# Nanobody design against a DUF2093 domain-containing protein

Target, a DUF2093 domain-containing protein: MNRFEGSGNREAKIRYLDGDFQIVLPGSHVTCATSGKLIPLDELRYWSVARQEPYADAEASFEGDKRAGILPNQRR

Starting nanobody (numbered sequentially along the chain): QVQLQESGGGLVQAGGSLRLSCAVSGSTSNILYMDWYRQAPGKQRELVASLFRYRQTEYADSVKGRFTITRDNAKNTVYLQMNSLKPEDTAVYYCHALTYVSAGSPDTDDYWGQGTQVTVSS

A model of the two together, with the target as the first chain:
């Protein structure tokens, strides 16, 4: 079976690393963990290694950190 | 929009080496993966080696340490160097490209070469 066969909108499975990522299951895109946007792998630049989550942009990445409680927040 | 032409297959004795070539032509800027698959008689086509753009390679466990996928961007050619060949490596080998339909789109197309026969005799 060809894992790329019929892969037009197939979501990739990715292992996120510091400074890079690895393809676990080939696909064309991933889904932003905070915004739900589809991210072509050529445009994937933001992710959390700890949470194994991709983000569409810096704002989405910041929102991911905020939800995880990593950033200083308005609440004390 | 992408055309793939394999070459370099043939008959080789076990323990020998071959290098397969895949000449890539057409609209190459949207290529996401360049891969080698193989299909032995009576078996399903299986992924052998995968090159994600120019930086990440993956291999089937059965060929790790023996096969190497590389790309020459100046020649638009992808290679599969096959060392320490075994009779179980006998198969038709296919070059494959997965491309984006257009820049910024998650939609893709698959392109296949015609295949090249590799026969490894004991």
């Amino acid at each position: 079976m060809n894992r790329f066969e019929g892969s037009g909108n197939r979501e990739a499975k990715i292992r996120y690393l510091d400074g890079d990522f690895q393809i676990v299951l080939p696909g064309s895109h991933v889904t932003c963990a905070t915004s739900g946007k589809l991210i072509p792998l050529d445009e994937l630049r933001y992710w959390s290694v700890a949470r194994q989550e991709p983000y569409a942009d810096a704002e989405a990445s910041f929102e991911g950190d905020k939800r995880a409680g990593i950033l200083p927040n308005q609440r004390r | 929009q992408v055309q793939l032409q394999e070459s370099g297959g043939g008959l080789v004795q076990a323990g020998g080496s071959l290098r397969l070539s895949c000449a890539v032509s057409g609209s190459t800027s949207n290529i996401l993966y360049m891969d080698w698959y193989r299909q032995a008689p009576g078996k399903q086509r299986e992924l052998v080696a995968s090159l994600f753009r120019y930086r990440q390679t993956e291999y089937a466990d059965s060929v790790k340490g023996r096969f190497t996928i590389t790309r020459d961007n100046a020649k638009n050619t992808v290679y599969l160097q096959m060392n320490s060949l075994k009779p179980e490596d006998t198969a038709v080998y296919y070059c494959h490209a997965l491309t984006y339909v257009s820049a910024g789109s998650p939609d893709t197309d698959d392109y296949w070469g015609q295949g090249t026969q590799v026969t490894v005799s004991s």

All structures and binding effects described here are computational predictions, not measurements.

## E58I

With E58I in CDR2, the nanobody ranks far better. The starting design cannot be placed reliably on the target, whereas the mutant docks with Ile58 against target Ile23. A hydrophobic side chain probably suits this neighbor better than a charged one. This becomes the working design.

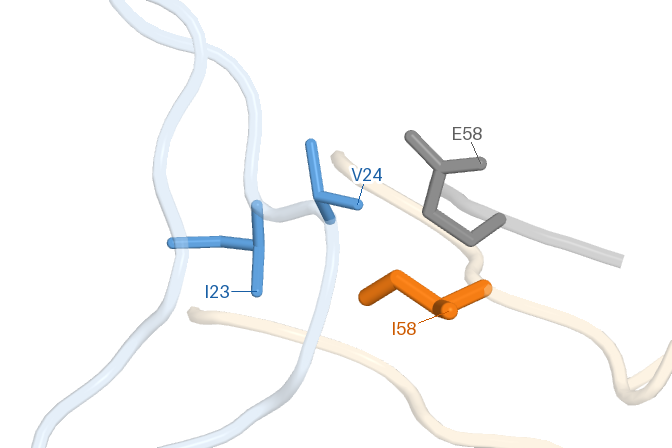
Close-up of E58I with target Ile23 and Val24, showing the old side chain in gray, the new one in orange and target residues in blue. These views use one predicted model apiece and draw its polar contacts as dashes; the text counts only contacts that most of the models share.

## G104F

G104F in CDR3 weakens the modelled interaction. Phe104 keeps the backbone hydrogen bond to target Glu43 and also leans against that residue, and binder Tyr33 reaches target Ile23. However, binder Pro106 loses target Pro40, so the ring may disturb how the loop sits. Gly104 stays.

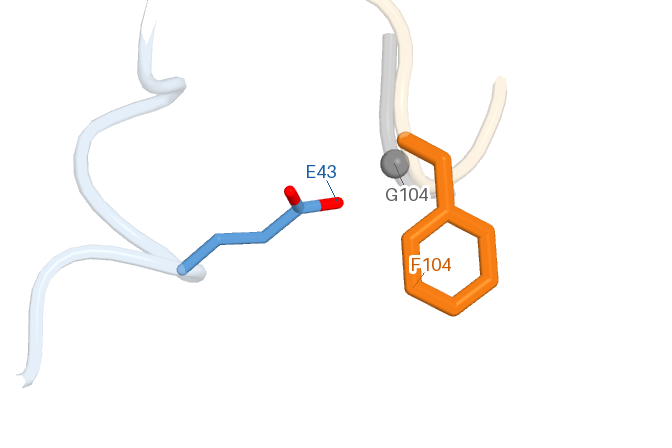
G104F beside target Glu43.

## T28I/P106V

The T28I/P106V mutant is expected to be a stronger binder. Position 28, in CDR1, has no lasting target contact before or after. In CDR3, Val106 keeps proline's contacts with target Leu38 and Pro40 and adds His29. Fuller coverage of this largely nonpolar patch is a plausible cause, though neither change is tested alone. Both enter the working design.

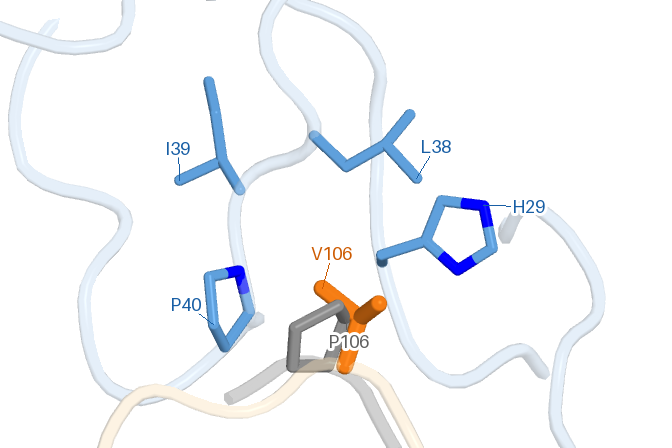
P106V with target His29, Leu38, Ile39 and Pro40.

## V106I/D110Q

Predicted binding is essentially unchanged by V106I/D110Q, both in CDR3. Ile106 meets the same target residues as valine. Asp110 only grazes the target's Gly6–Gly8 stretch, while Gln110 hydrogen-bonds to the backbone of target Glu5. The extra carbon and new bond bring no net gain, and neither change is kept.

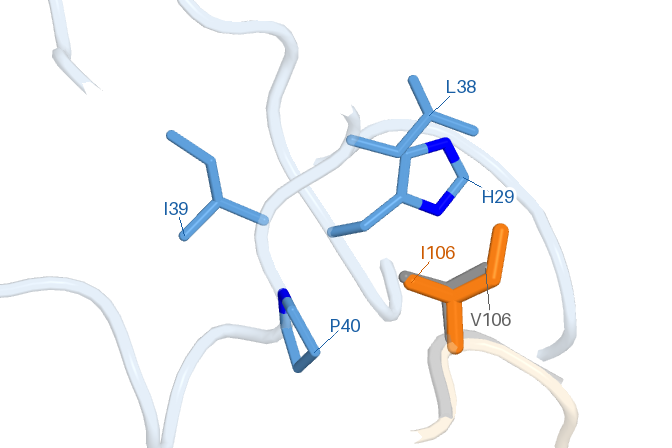
V106I with target His29, Leu38, Ile39 and Pro40.

## F52L/I58F

F52L/I58F in CDR2 ranks worse. Leu52 still touches target Phe21, Ile23 and Leu41, and Phe58 extends from Ile23 to Val24 and Pro26. Between them, binder Gln56 gains a hydrogen bond to target Asp20 but loses those to the backbone of Phe21 and Ile23. That trade may outweigh the added contacts. The pair is dropped.

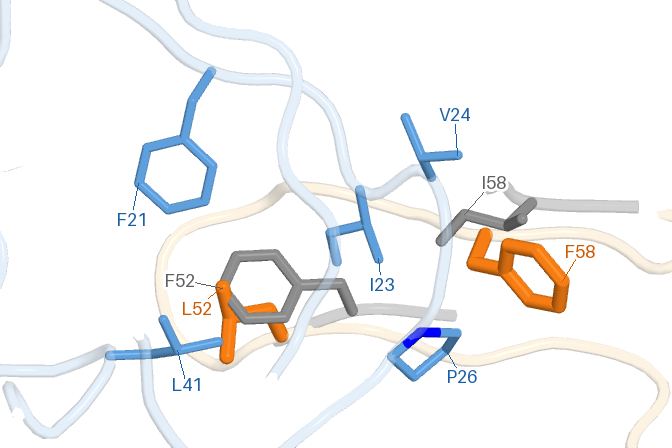
F52L and I58F among target Phe21, Ile23, Val24, Pro26 and Leu41.

## D109A

D109A in CDR3 ranks about the same. Neither side chain stays in contact with the target, so the charge here seems to matter little. The working design retains Asp109.

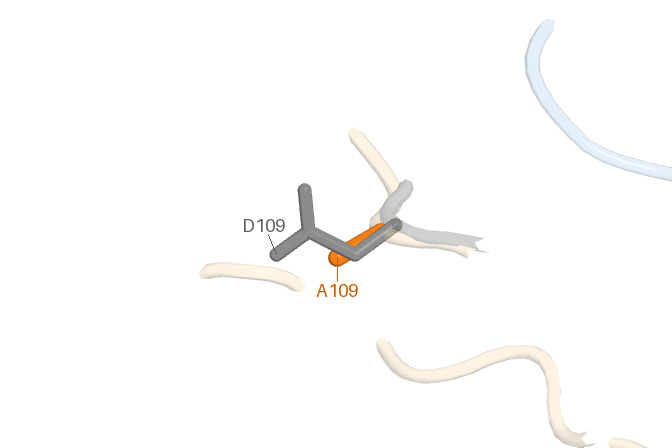
D109A, with no target residue near enough to draw.

## S50W/R53K

S50W/R53K in CDR2 is predicted to stabilize the complex. Ser50 only brushes target Pro26, whereas the large ring of Trp50 lies against Phe4, Ile23 and Pro26. Lys53 preserves arginine's salt bridge to target Asp42.

The pose shifts, bringing binder framework residues Tyr37 and Leu47 onto target Glu5 and Asn2, respectively, while binder Phe52 leaves target Leu41. Filling the hydrophobic patch is the likelier source of the gain, although this pair alone cannot establish that. Both changes are carried forward.

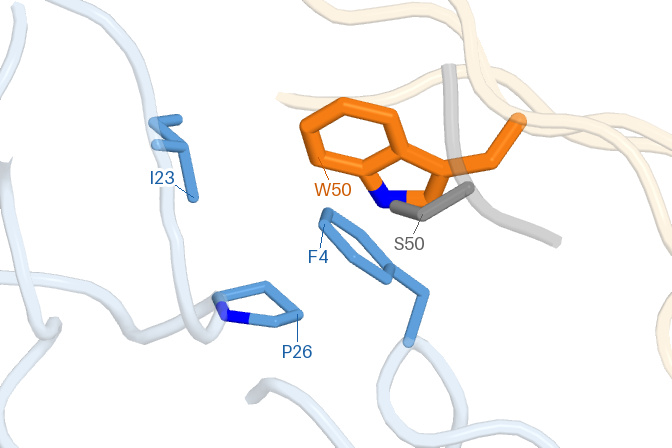
S50W with target Phe4, Ile23 and Pro26.

## L98S

L98S in CDR3 leaves the modelled interaction about as strong as before. Serine gives up leucine's contacts with target Ser7 and Gly8, and binder Thr108 loses a hydrogen bond to the backbone of target Asn9. Binder Leu32 gains target Ser28. The lost contacts appear dispensable or compensated. Leu98 remains.

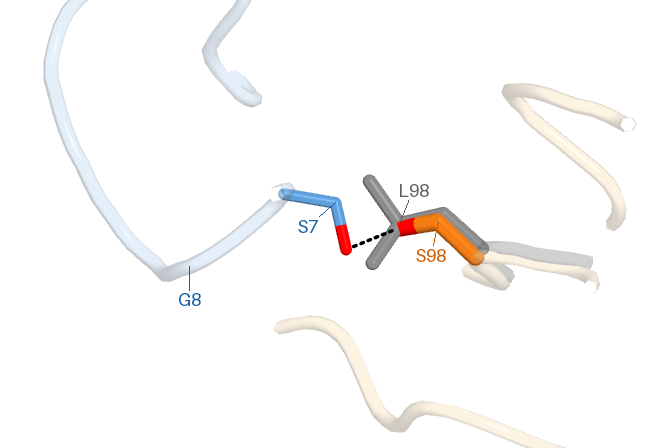
L98S beside target Ser7 and Gly8.

## L32Y/R55Q

Predicted binding is much weaker with L32Y/R55Q, and the mutant has no reliable docked position. In the working design, CDR1 Leu32 skims target Gly27, Ser28, Leu41 and Asp42, while CDR2 Arg55 forms a salt bridge with target Asp20 and rests against Phe21. Tyrosine may crowd the interface, and neutral glutamine cannot replace the charge pairing. Either could be responsible, and both are discarded.

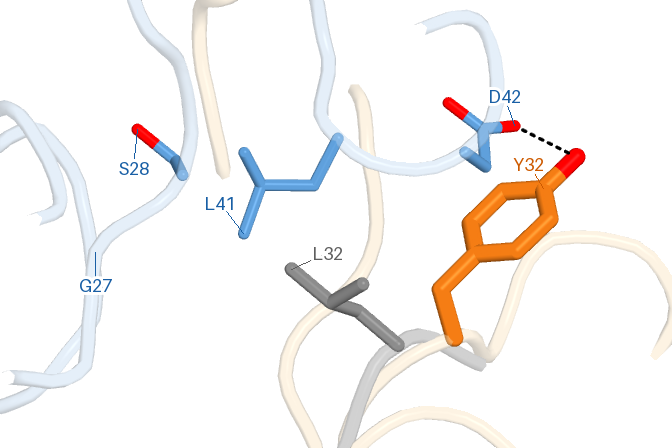
L32Y with target Gly27, Ser28, Leu41 and Asp42.

## W50S

Reverting position 50 with W50S makes the modelled interaction weaker. Serine loses target Phe4 and Ile23 and scarcely reaches Pro26. The pose shifts, and binder Tyr37 and Leu47 give up contacts near the target's N-terminus. Because Lys53 is still present, this isolates a benefit from Trp50, which stays.

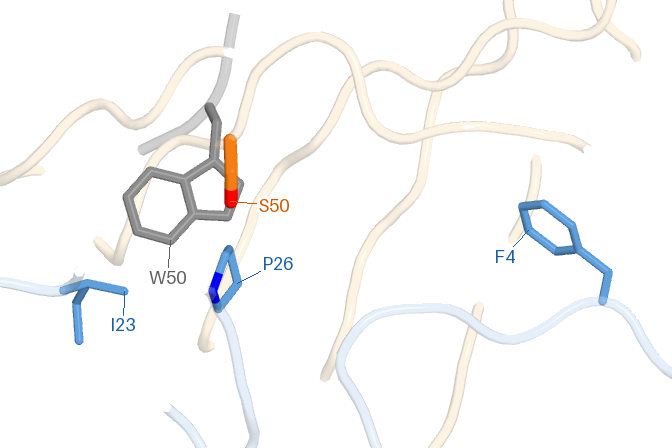
W50S with target Phe4, Ile23 and Pro26.

## F52L

On its own, F52L is predicted to destabilize the complex greatly. Phe52 touches target Phe21 and Ile23, but Leu52 reaches only Ile23. Binder Tyr33 also loses target Ile23, and binder Leu47 loses Glu5. Leucine fared poorly in F52L/I58F too, despite reaching Phe21 there, which suggests that the ring's size and flat shape matter. Phe52 is retained.

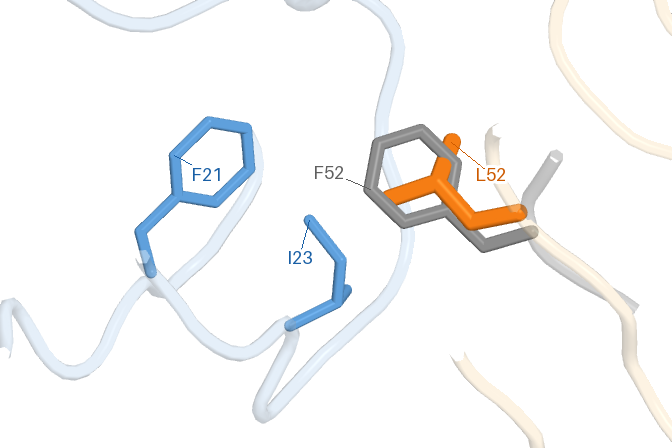
F52L with target Phe21 and Ile23.

## Y33S/S105R

Y33S/S105R ranks far worse. Tyr33 in CDR1 contacts target Ser7, Ile23, Pro26 and Gly27 and hydrogen-bonds to the Gly27 backbone. Serine keeps none of this, and the pose moves. CDR3 position 105 just grazes target Pro40 as either serine or arginine. Losing the tyrosine is the more likely cause, though it is not isolated. Neither change is adopted.

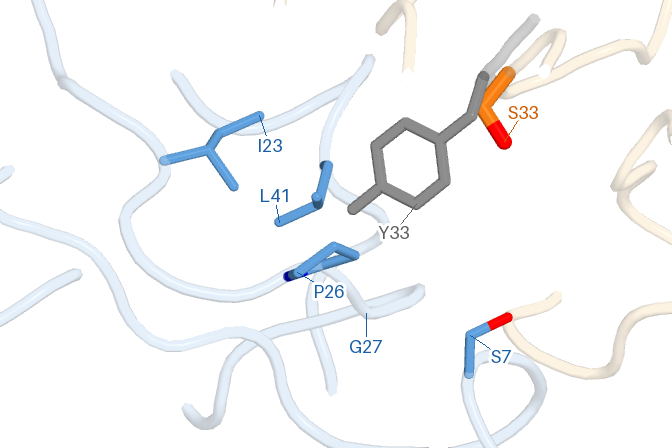
Y33S among target Ser7, Ile23, Pro26, Gly27 and Leu41.

## W50S/I58Y

A weaker binder is expected from W50S/I58Y. Ser50 again leaves the hydrophobic patch largely uncovered. Ile58, which lies against target Phe4 in the working design, gives way to a tyrosine that hydrogen-bonds to target Asn2 and contacts Val24, Leu25 and Pro26. These new contacts evidently do not make up for the missing tryptophan, so the working design stands.

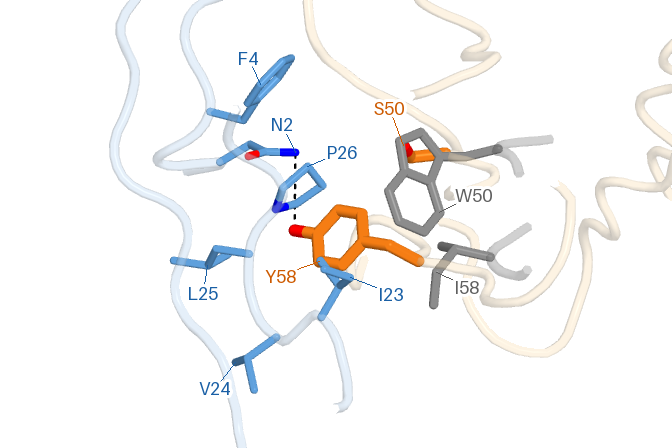
I58Y and W50S with target Asn2, Phe4, Ile23, Val24, Leu25 and Pro26.

## L32D/L98Y

With L32D/L98Y, the modelled interaction gets much weaker. Asp32 puts a negative charge close to target Asp42. Tyr98 keeps leucine's contacts, adds target Gly27 and Ser28, and hydrogen-bonds to the Gly27 backbone. The pose shifts, and binder Tyr33 loses target Ser7, Ile23 and Pro26. Charge repulsion, displacement of Tyr33 by the new ring, or both could explain the result. The pair is rejected.

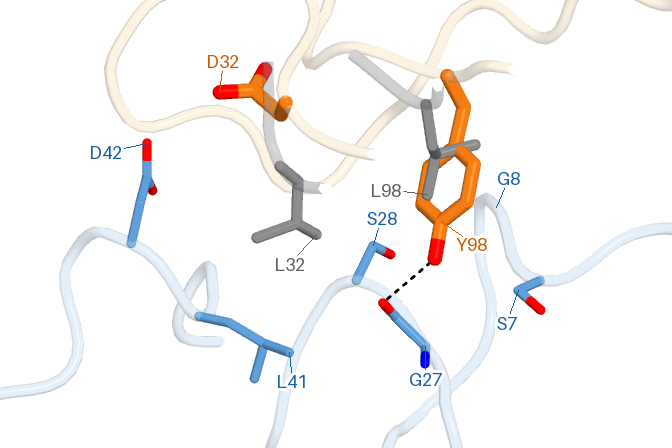
L98Y and L32D with target Ser7, Gly8, Gly27, Ser28, Leu41 and Asp42.

## S29G/I58V

The S29G/I58V mutant ranks worse. In CDR1, Gly29 loses serine's marginal contact with target Asp42. Val58 still meets target Phe4, but binder Leu47 loses target Asn2 and its backbone hydrogen bond to Glu5. The direct contacts change too little to explain the outcome clearly. Ser29 and Ile58 stay.

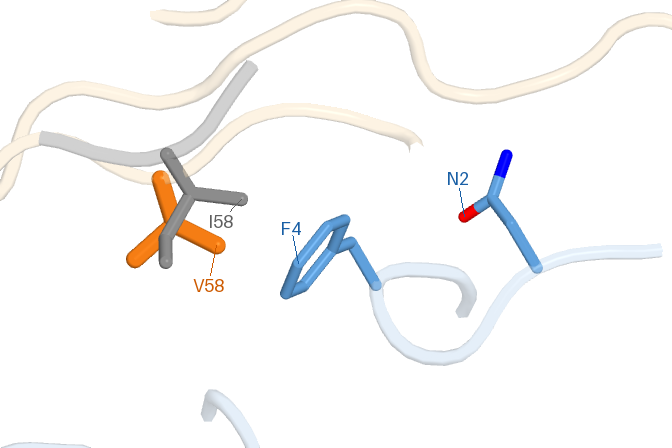
I58V beside target Asn2 and Phe4.

## L32Y/Y100M

L32Y/Y100M gives far weaker predicted binding, with no dependable placement on the target. Tyr100 in CDR3 hydrogen-bonds to the backbone of target Ser28 and Leu41 and sits against Ser28, Pro40 and Asp42. Methionine has neither its ring nor its hydroxyl. However, Tyr32 also appears in L32Y/R55Q, which likewise loses its pose, so the effect cannot be assigned to position 100. Neither change is kept.

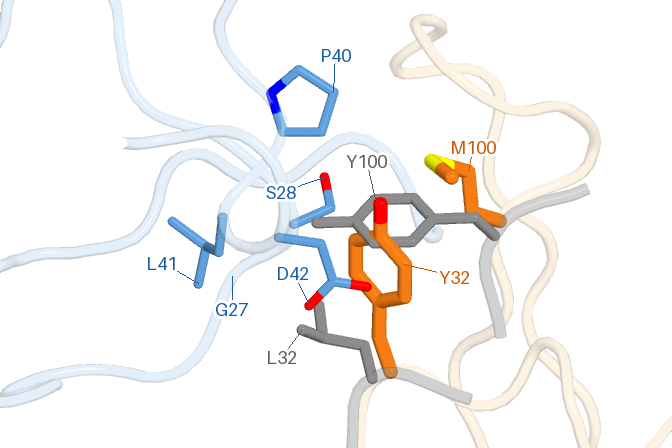
L32Y and Y100M with target Gly27, Ser28, Pro40, Leu41 and Asp42.

## The resulting design

The best design carries T28I/S50W/R53K/E58I/P106V. It ranks far better than the start, and its predicted interface is moderately confident.

Final sequence: QVQLQESGGGLVQAGGSLRLSCAVSGSISNILYMDWYRQAPGKQRELVAWLFKYRQTIYADSVKGRFTITRDNAKNTVYLQMNSLKPEDTAVYYCHALTYVSAGSVDTDDYWGQGTQVTVSS

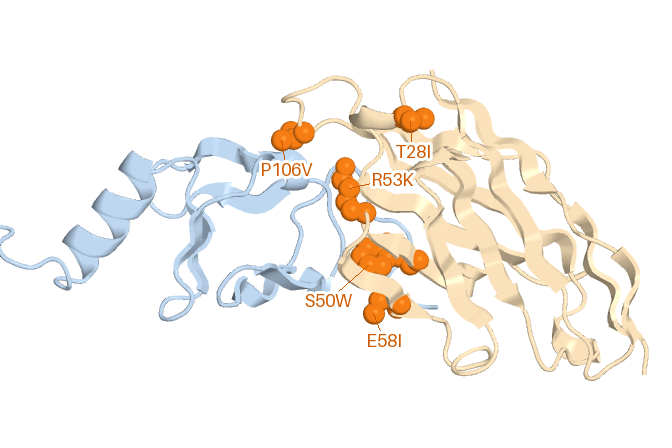
The whole final complex, with the target in pale blue, the binder in pale orange and side chains that differ from the start as orange spheres.

## What this target wants from a binder

The predictions favor hydrophobic coverage of target Phe4, Phe21, Ile23 and Pro26. The clearest evidence supports the binder's large aromatic residues Trp50 and Phe52, with isoleucine in place of glutamate at 58. A branched aliphatic residue at binder position 106 suits target His29, Leu38 and Pro40.

The favored model also uses binder Tyr33 and Tyr100 for both ring contacts and hydrogen bonds to the target backbone, and positive charges at 53 and 55 to pair with target Asp42 and Asp20. Support for these comes only from contacts and double mutants. Binder Tyr37, Leu47, Gln56 and Thr108 add further contacts, while positions 98, 109 and 110 appear more tolerant.

The predictions argue against shrinking binder residues 50 or 52 and against phenylalanine at 104. Less conclusively, they disfavor tyrosine or aspartate at binder position 32, next to target Asp42. Added contacts bring no predicted benefit in several mutants where established ones are lost.